# Fitting a minibinder to ribosomal protein L25

The binder covers a face of 50S ribosomal protein L25 from Buchnera aphidicola that is built mainly from strands. Nonpolar and polar side chains mingle there, bordered by loops rich in serine and lysine.

Target sequence: MITINASKRNFCGTKNSRKLRLKNYFPSIIYGKKKSSILIQLKQDDILNLFNKNTLTNANFLIIIEDIQINVKLKEIQKHPFKNKFIHIDFVRI

The 63-residue binder lays two helices across this face.

Starting sequence: MSPLERLYQQIIDRTAERHIAANDDADAMMEEFVGMLAGLLDEDGFEAYRDENGRWAVRRAHQ

All structures and binding outcomes here are computer predictions, with nothing measured. Each step modifies the incumbent, the best design so far. Residues belong to the binder unless identified as the target's.

## Step 1: L to H at position 4, Y to F at position 8

In the first helix, L4 rests against target H80 and P81, and Y8 against target I87. Together the changes are expected to reduce affinity, and both are dropped. H4 meets target P81 and F82, while F8 keeps its neighbor. Either the more polar histidine or the missing hydroxyl could be responsible.

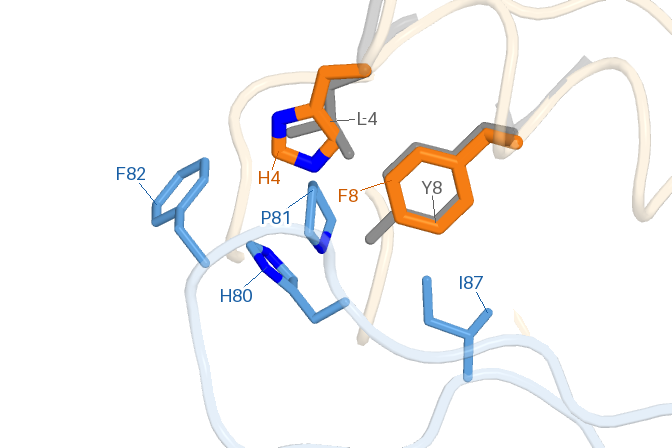
L to H at position 4 and Y to F at position 8 beside target H80, P81, F82 and I87, with old side chains gray, new ones orange and target residues blue. In every panel, a dashed line is a polar contact in that particular model; some don't hold up in repeat predictions, and the text doesn't count them.

## Step 2: L to V at position 37

L37, in the second helix, grazes target P27 and I87. Predicted affinity hardly moves, so leucine stays. Valine settles against target P27, suggesting that a smaller nonpolar group also fits.

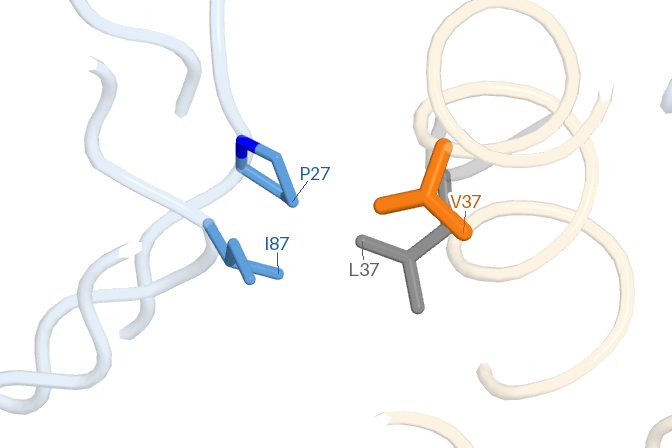
L to V at position 37, with target P27 and I87.

## Step 3: I to M at position 11

I11 extends from the first helix onto target Q78 and I87. The variant is a poorer predicted binder and is set aside. Methionine touches the same residues, so the contacts offer no explanation; perhaps the stiffer, branched isoleucine fits more snugly.

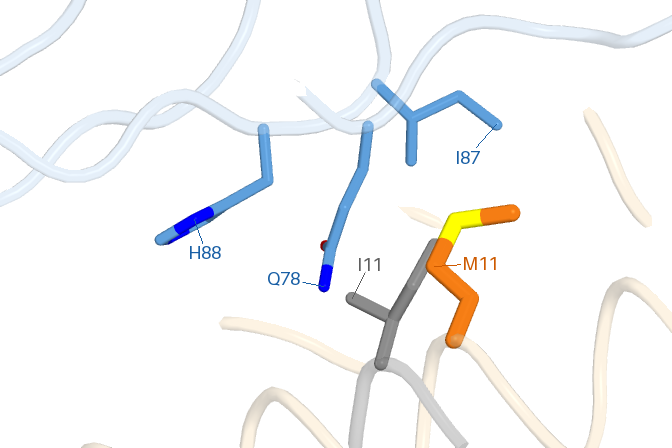
I to M at position 11, near target Q78, I87 and H88.

## Step 4: F to H at position 33

F33, in the second helix, lies against target P27 and H88. The modelled interaction gets stronger, giving a new incumbent. Histidine keeps those neighbors, reaches target L39 and hydrogen-bonds to target H88, while D24 gains a bond to the backbone of target S37. A ring that can both pack and hydrogen-bond probably suits this partly polar spot.

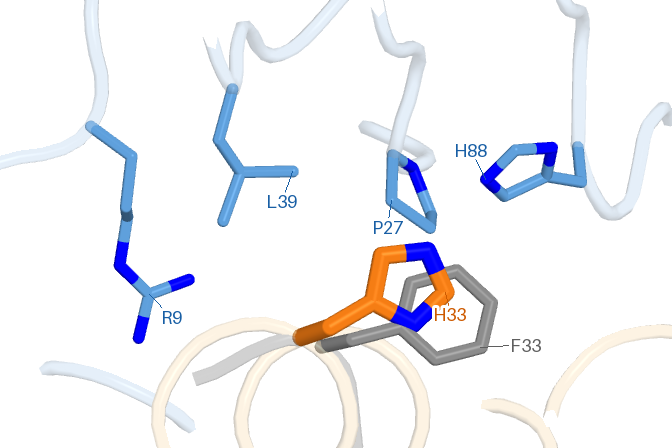
F to H at position 33, among target R9, P27, L39 and H88.

## Step 5: L to V at position 37, E to V at position 43

L37 now leans on target P27, and E43, farther along the helix, forms salt bridges with target K83 and K85. A large predicted loss rules out the pair. V37 makes only glancing contact, and V43 has no steady partner. Since V37 was tolerated earlier, the lost salt bridges are the likelier cause, though V43 is not tested alone.

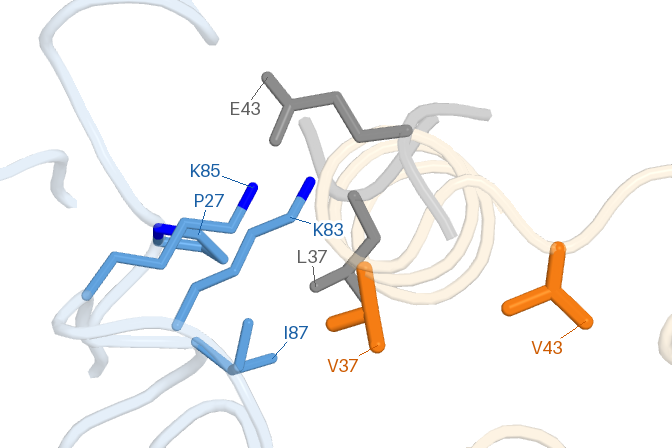
L to V at position 37 and E to V at position 43, with target P27, K83, K85 and I87.

## Step 6: D to L at position 24

From the loop between the helices, D24 hydrogen-bonds to the side chain and backbone of target S37. Leucine is predicted to destabilize the complex greatly and is discarded. Its placement is too uncertain to interpret, but its side chain cannot make those bonds, a plausible cause.

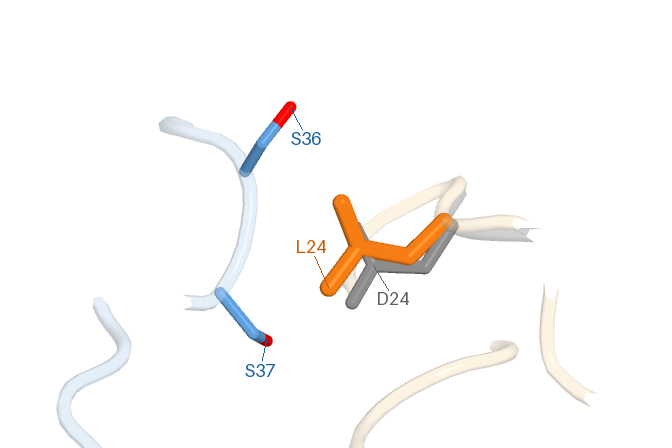
D to L at position 24, laid onto the earlier design's pose beside target S36 and S37.

## Step 7: L to V at position 40, D to N at position 44

In the second helix, L40 contacts target K85 and I87, while D44 hydrogen-bonds to target H80 and pairs with target K83. The modelled interaction gets much weaker, so the incumbent stands. No reliable binding geometry emerges; shorter reach, lost charge or both may be responsible.

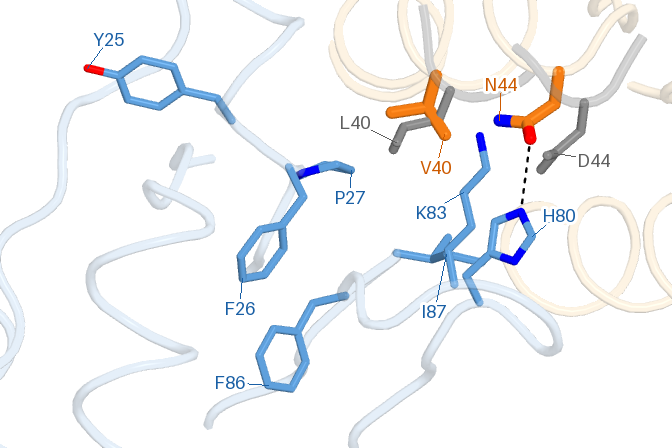
L to V at position 40 and D to N at position 44, near target F26, H80, K83 and I87.

## Step 8: D to S at position 44

This step alters only D44, the partner of target H80 and K83. The result is a predicted loss, and aspartate remains. Serine merely brushes target H80, and L40 slips off target I87. The position appears to need aspartate's reach and charge.

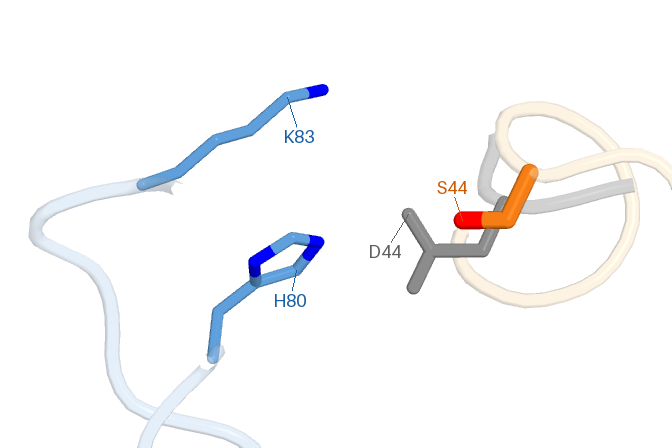
D to S at position 44, with target H80 and K83.

## Step 9: E to Q at position 32

E32, in the second helix, forms a salt bridge with target R9 and touches target F11 and L39. Glutamine is expected to enhance affinity and joins the incumbent. Yet it only skims target L39, so the contacts do not explain the gain. Possibly a neutral group is less costly to withdraw from water.

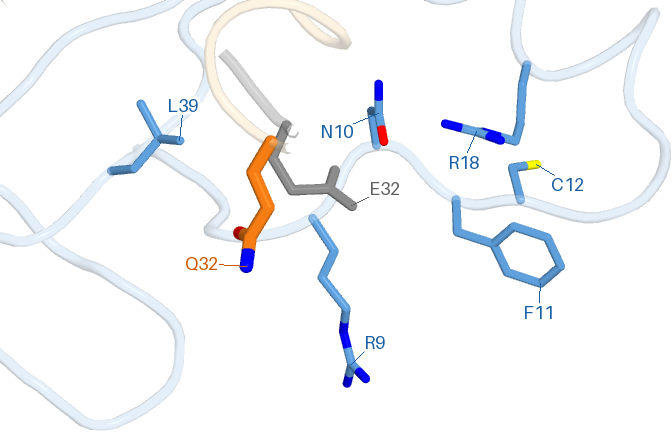
E to Q at position 32, near target R9, F11, R18 and L39.

## Step 10: A to L at position 16, H to I at position 19

In the first helix, A16 has no lasting target contact, while H19 touches target I29 and hydrogen-bonds to target S37. This variant is a better predicted binder, and both changes carry forward. L16 still lacks a partner and I19 makes only faint contact, but L7 now meets target Q78 and D24 bonds to target S36. The binder may seat differently, though neither change can be credited separately.

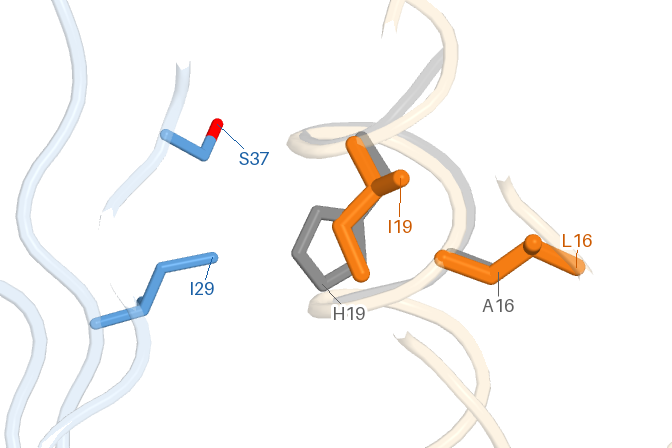
A to L at position 16 and H to I at position 19, with target I29 and S37.

## Step 11: I to K at position 20, A to S at position 22

Late in the first helix, I20 has no steady partner and A22 grazes target K35 and S37. Predicted binding is about level, and neither change is kept. K20 remains unengaged. S22 hydrogen-bonds to target S37 as D24 loses a bond there, perhaps an even trade.

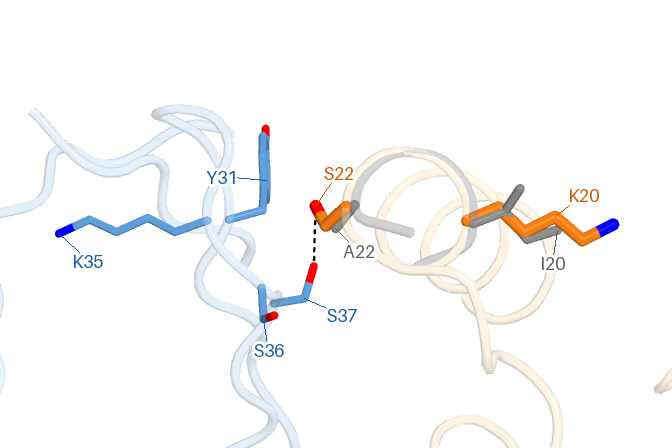
I to K at position 20 and A to S at position 22, near target Y31, K35, S36 and S37.

## Step 12: Y to F at position 8, I to M at position 11

Y8 and I11 share target I87, and I11 also meets target Q78 and H88. The pair is expected to reduce affinity sharply and is rejected. F8 holds on to target I87, but M11 loses it. Methionine was already unfavorable alone; phenylalanine's share is unresolved.

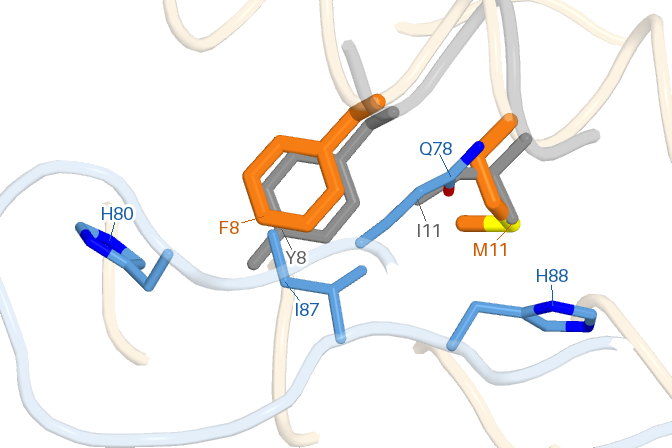
Y to F at position 8 and I to M at position 11, with target Q78, H80, I87 and H88.

## Step 13: G to S at position 35, D to E at position 42

In the second helix, G35 lightly touches target L22, and D42 forms a salt bridge with target K19. The modelled interaction is much the same, so the incumbent stays. S35 hydrogen-bonds to target N10 while E42 loses the bridge, effects that may cancel.

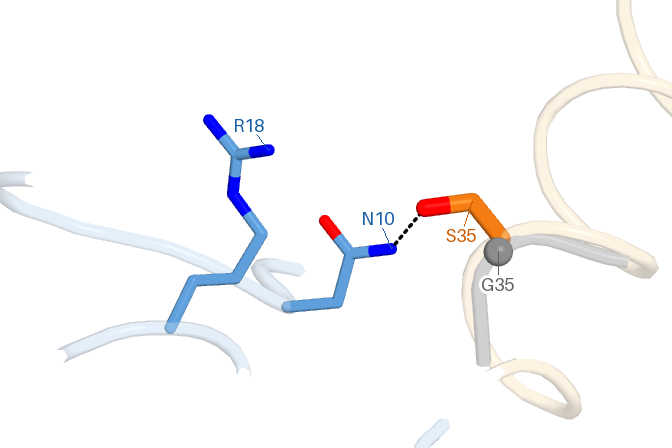
G to S at position 35, beside target N10 and R18.

## Step 14: A to S at position 22

A22, at the fringe of target K35 and S37, now changes alone. There is no clear predicted gain, and alanine is retained. Serine hydrogen-bonds to target S37, but D24 again gives up a bond, suggesting competition for one partner.

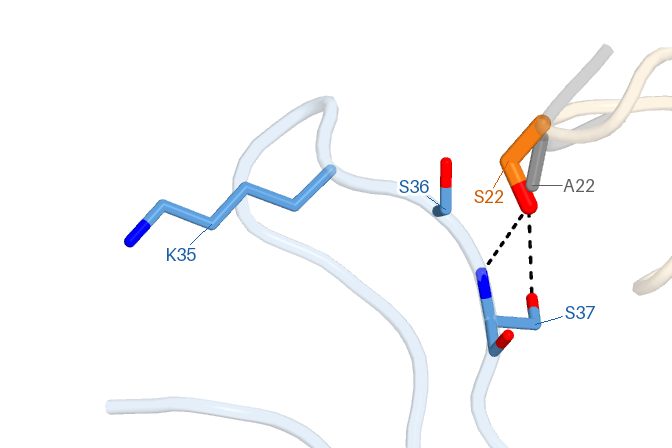
A to S at position 22, with target K35, S36 and S37.

## Step 15: E to Q at position 5

E5, early in the first helix, makes no persistent target contact. Expected affinity holds steady, and the change is not adopted. Glutamine finds no partner either, which probably explains the indifference.

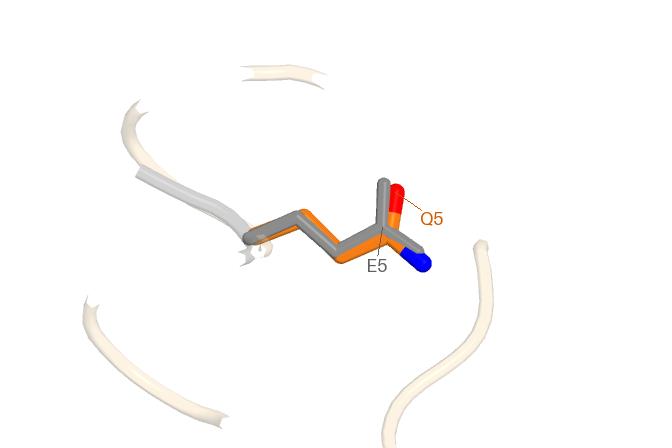
E to Q at position 5, with no target residue close enough to draw.

## Step 16: R to N at position 18

The binder's R18, in the first helix, hydrogen-bonds to target Y31 and pairs with target D90. Asparagine is predicted to destabilize the complex, so arginine stays. N18 still touches target Y31 but loses both polar interactions, presumably because it is short and uncharged.

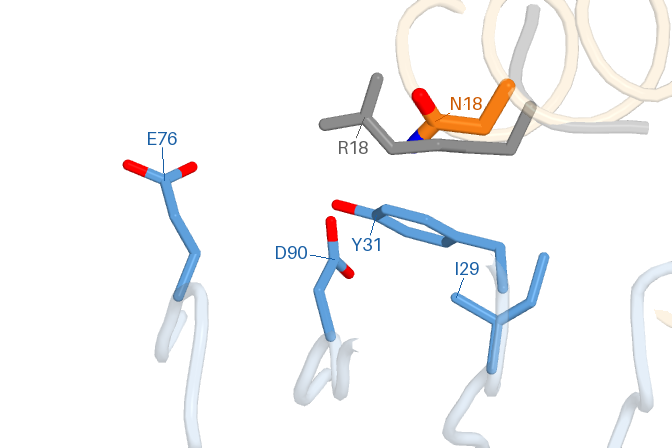
R to N at position 18, among target I29, Y31, E76 and D90.

## Step 17: E to Q at position 31

E31, in the second helix, lacks a regular target partner. The variant is a comparable predicted binder, leaving the incumbent in place. Glutamine is equally unengaged, so this charge seems to matter little.

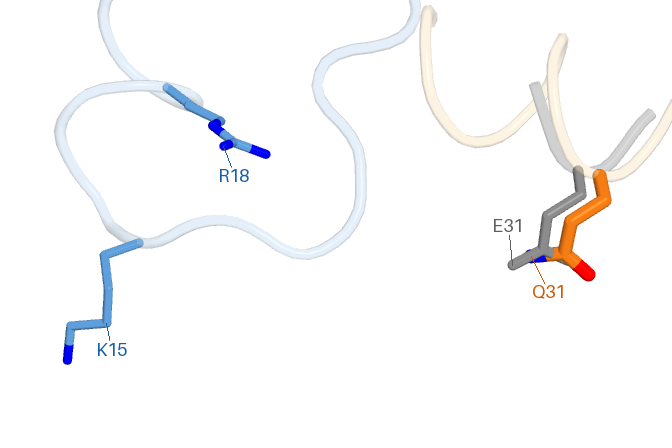
E to Q at position 31, near target K15 and R18.

## Step 18: Q to L at position 32

In the incumbent, Q32 rests on target L39. Predicted affinity is essentially unchanged, and glutamine is kept. Both L32 and M36 gain contact with target F11. As leucine and glutamine fare alike, shedding the negative charge may matter more here than extra packing.

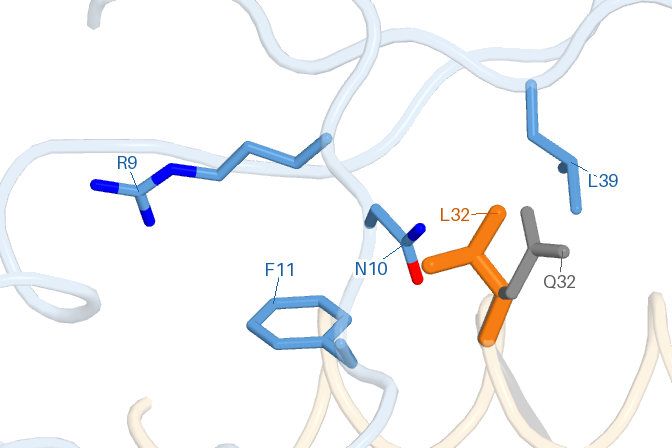
Q to L at position 32, with target R9, N10, F11 and L39.

## What this target wants from a binder

The best design emerges from step 10 and is a far better predicted binder than the start. It carries A to L at position 16, H to I at position 19, E to Q at position 32 and F to H at position 33.

Final sequence: MSPLERLYQQIIDRTLERIIAANDDADAMMEQHVGMLAGLLDEDGFEAYRDENGRWAVRRAHQ

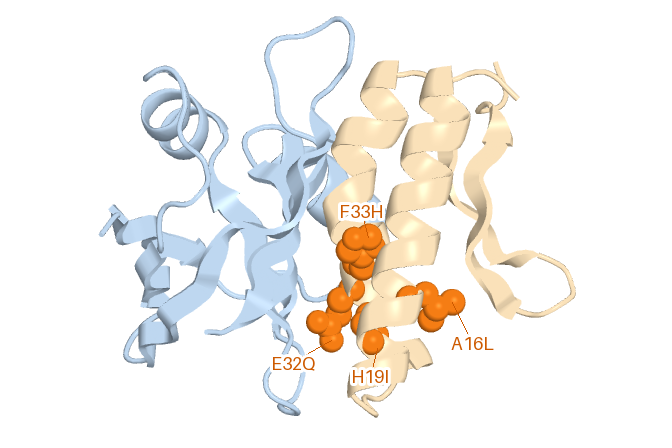
The final complex, with the target pale blue, the binder pale orange and side chains that differ from the start as orange spheres.

The predictions favor a largely nonpolar center, with Y8, I11 and L40 around target I87, M36 and L37 on target P27, and L4 on target H80 and P81. Position 11 prefers isoleucine to methionine, position 33 a hydrogen-bonding ring facing target H88, and position 32 a neutral side chain. Nonpolar L16 and I19 are favored as a pair.

Around this center, the predictions favor matched polar partners: long, positive R18 for target Y31 and D90, hydrogen-bonding D24 for target S36 and S37, and acidic E43 and D44 for the target loop bearing H80, K83 and K85. They give little reward for new bonds that displace existing ones, and they argue against replacing these polar anchors with side chains that lack their charge or reach.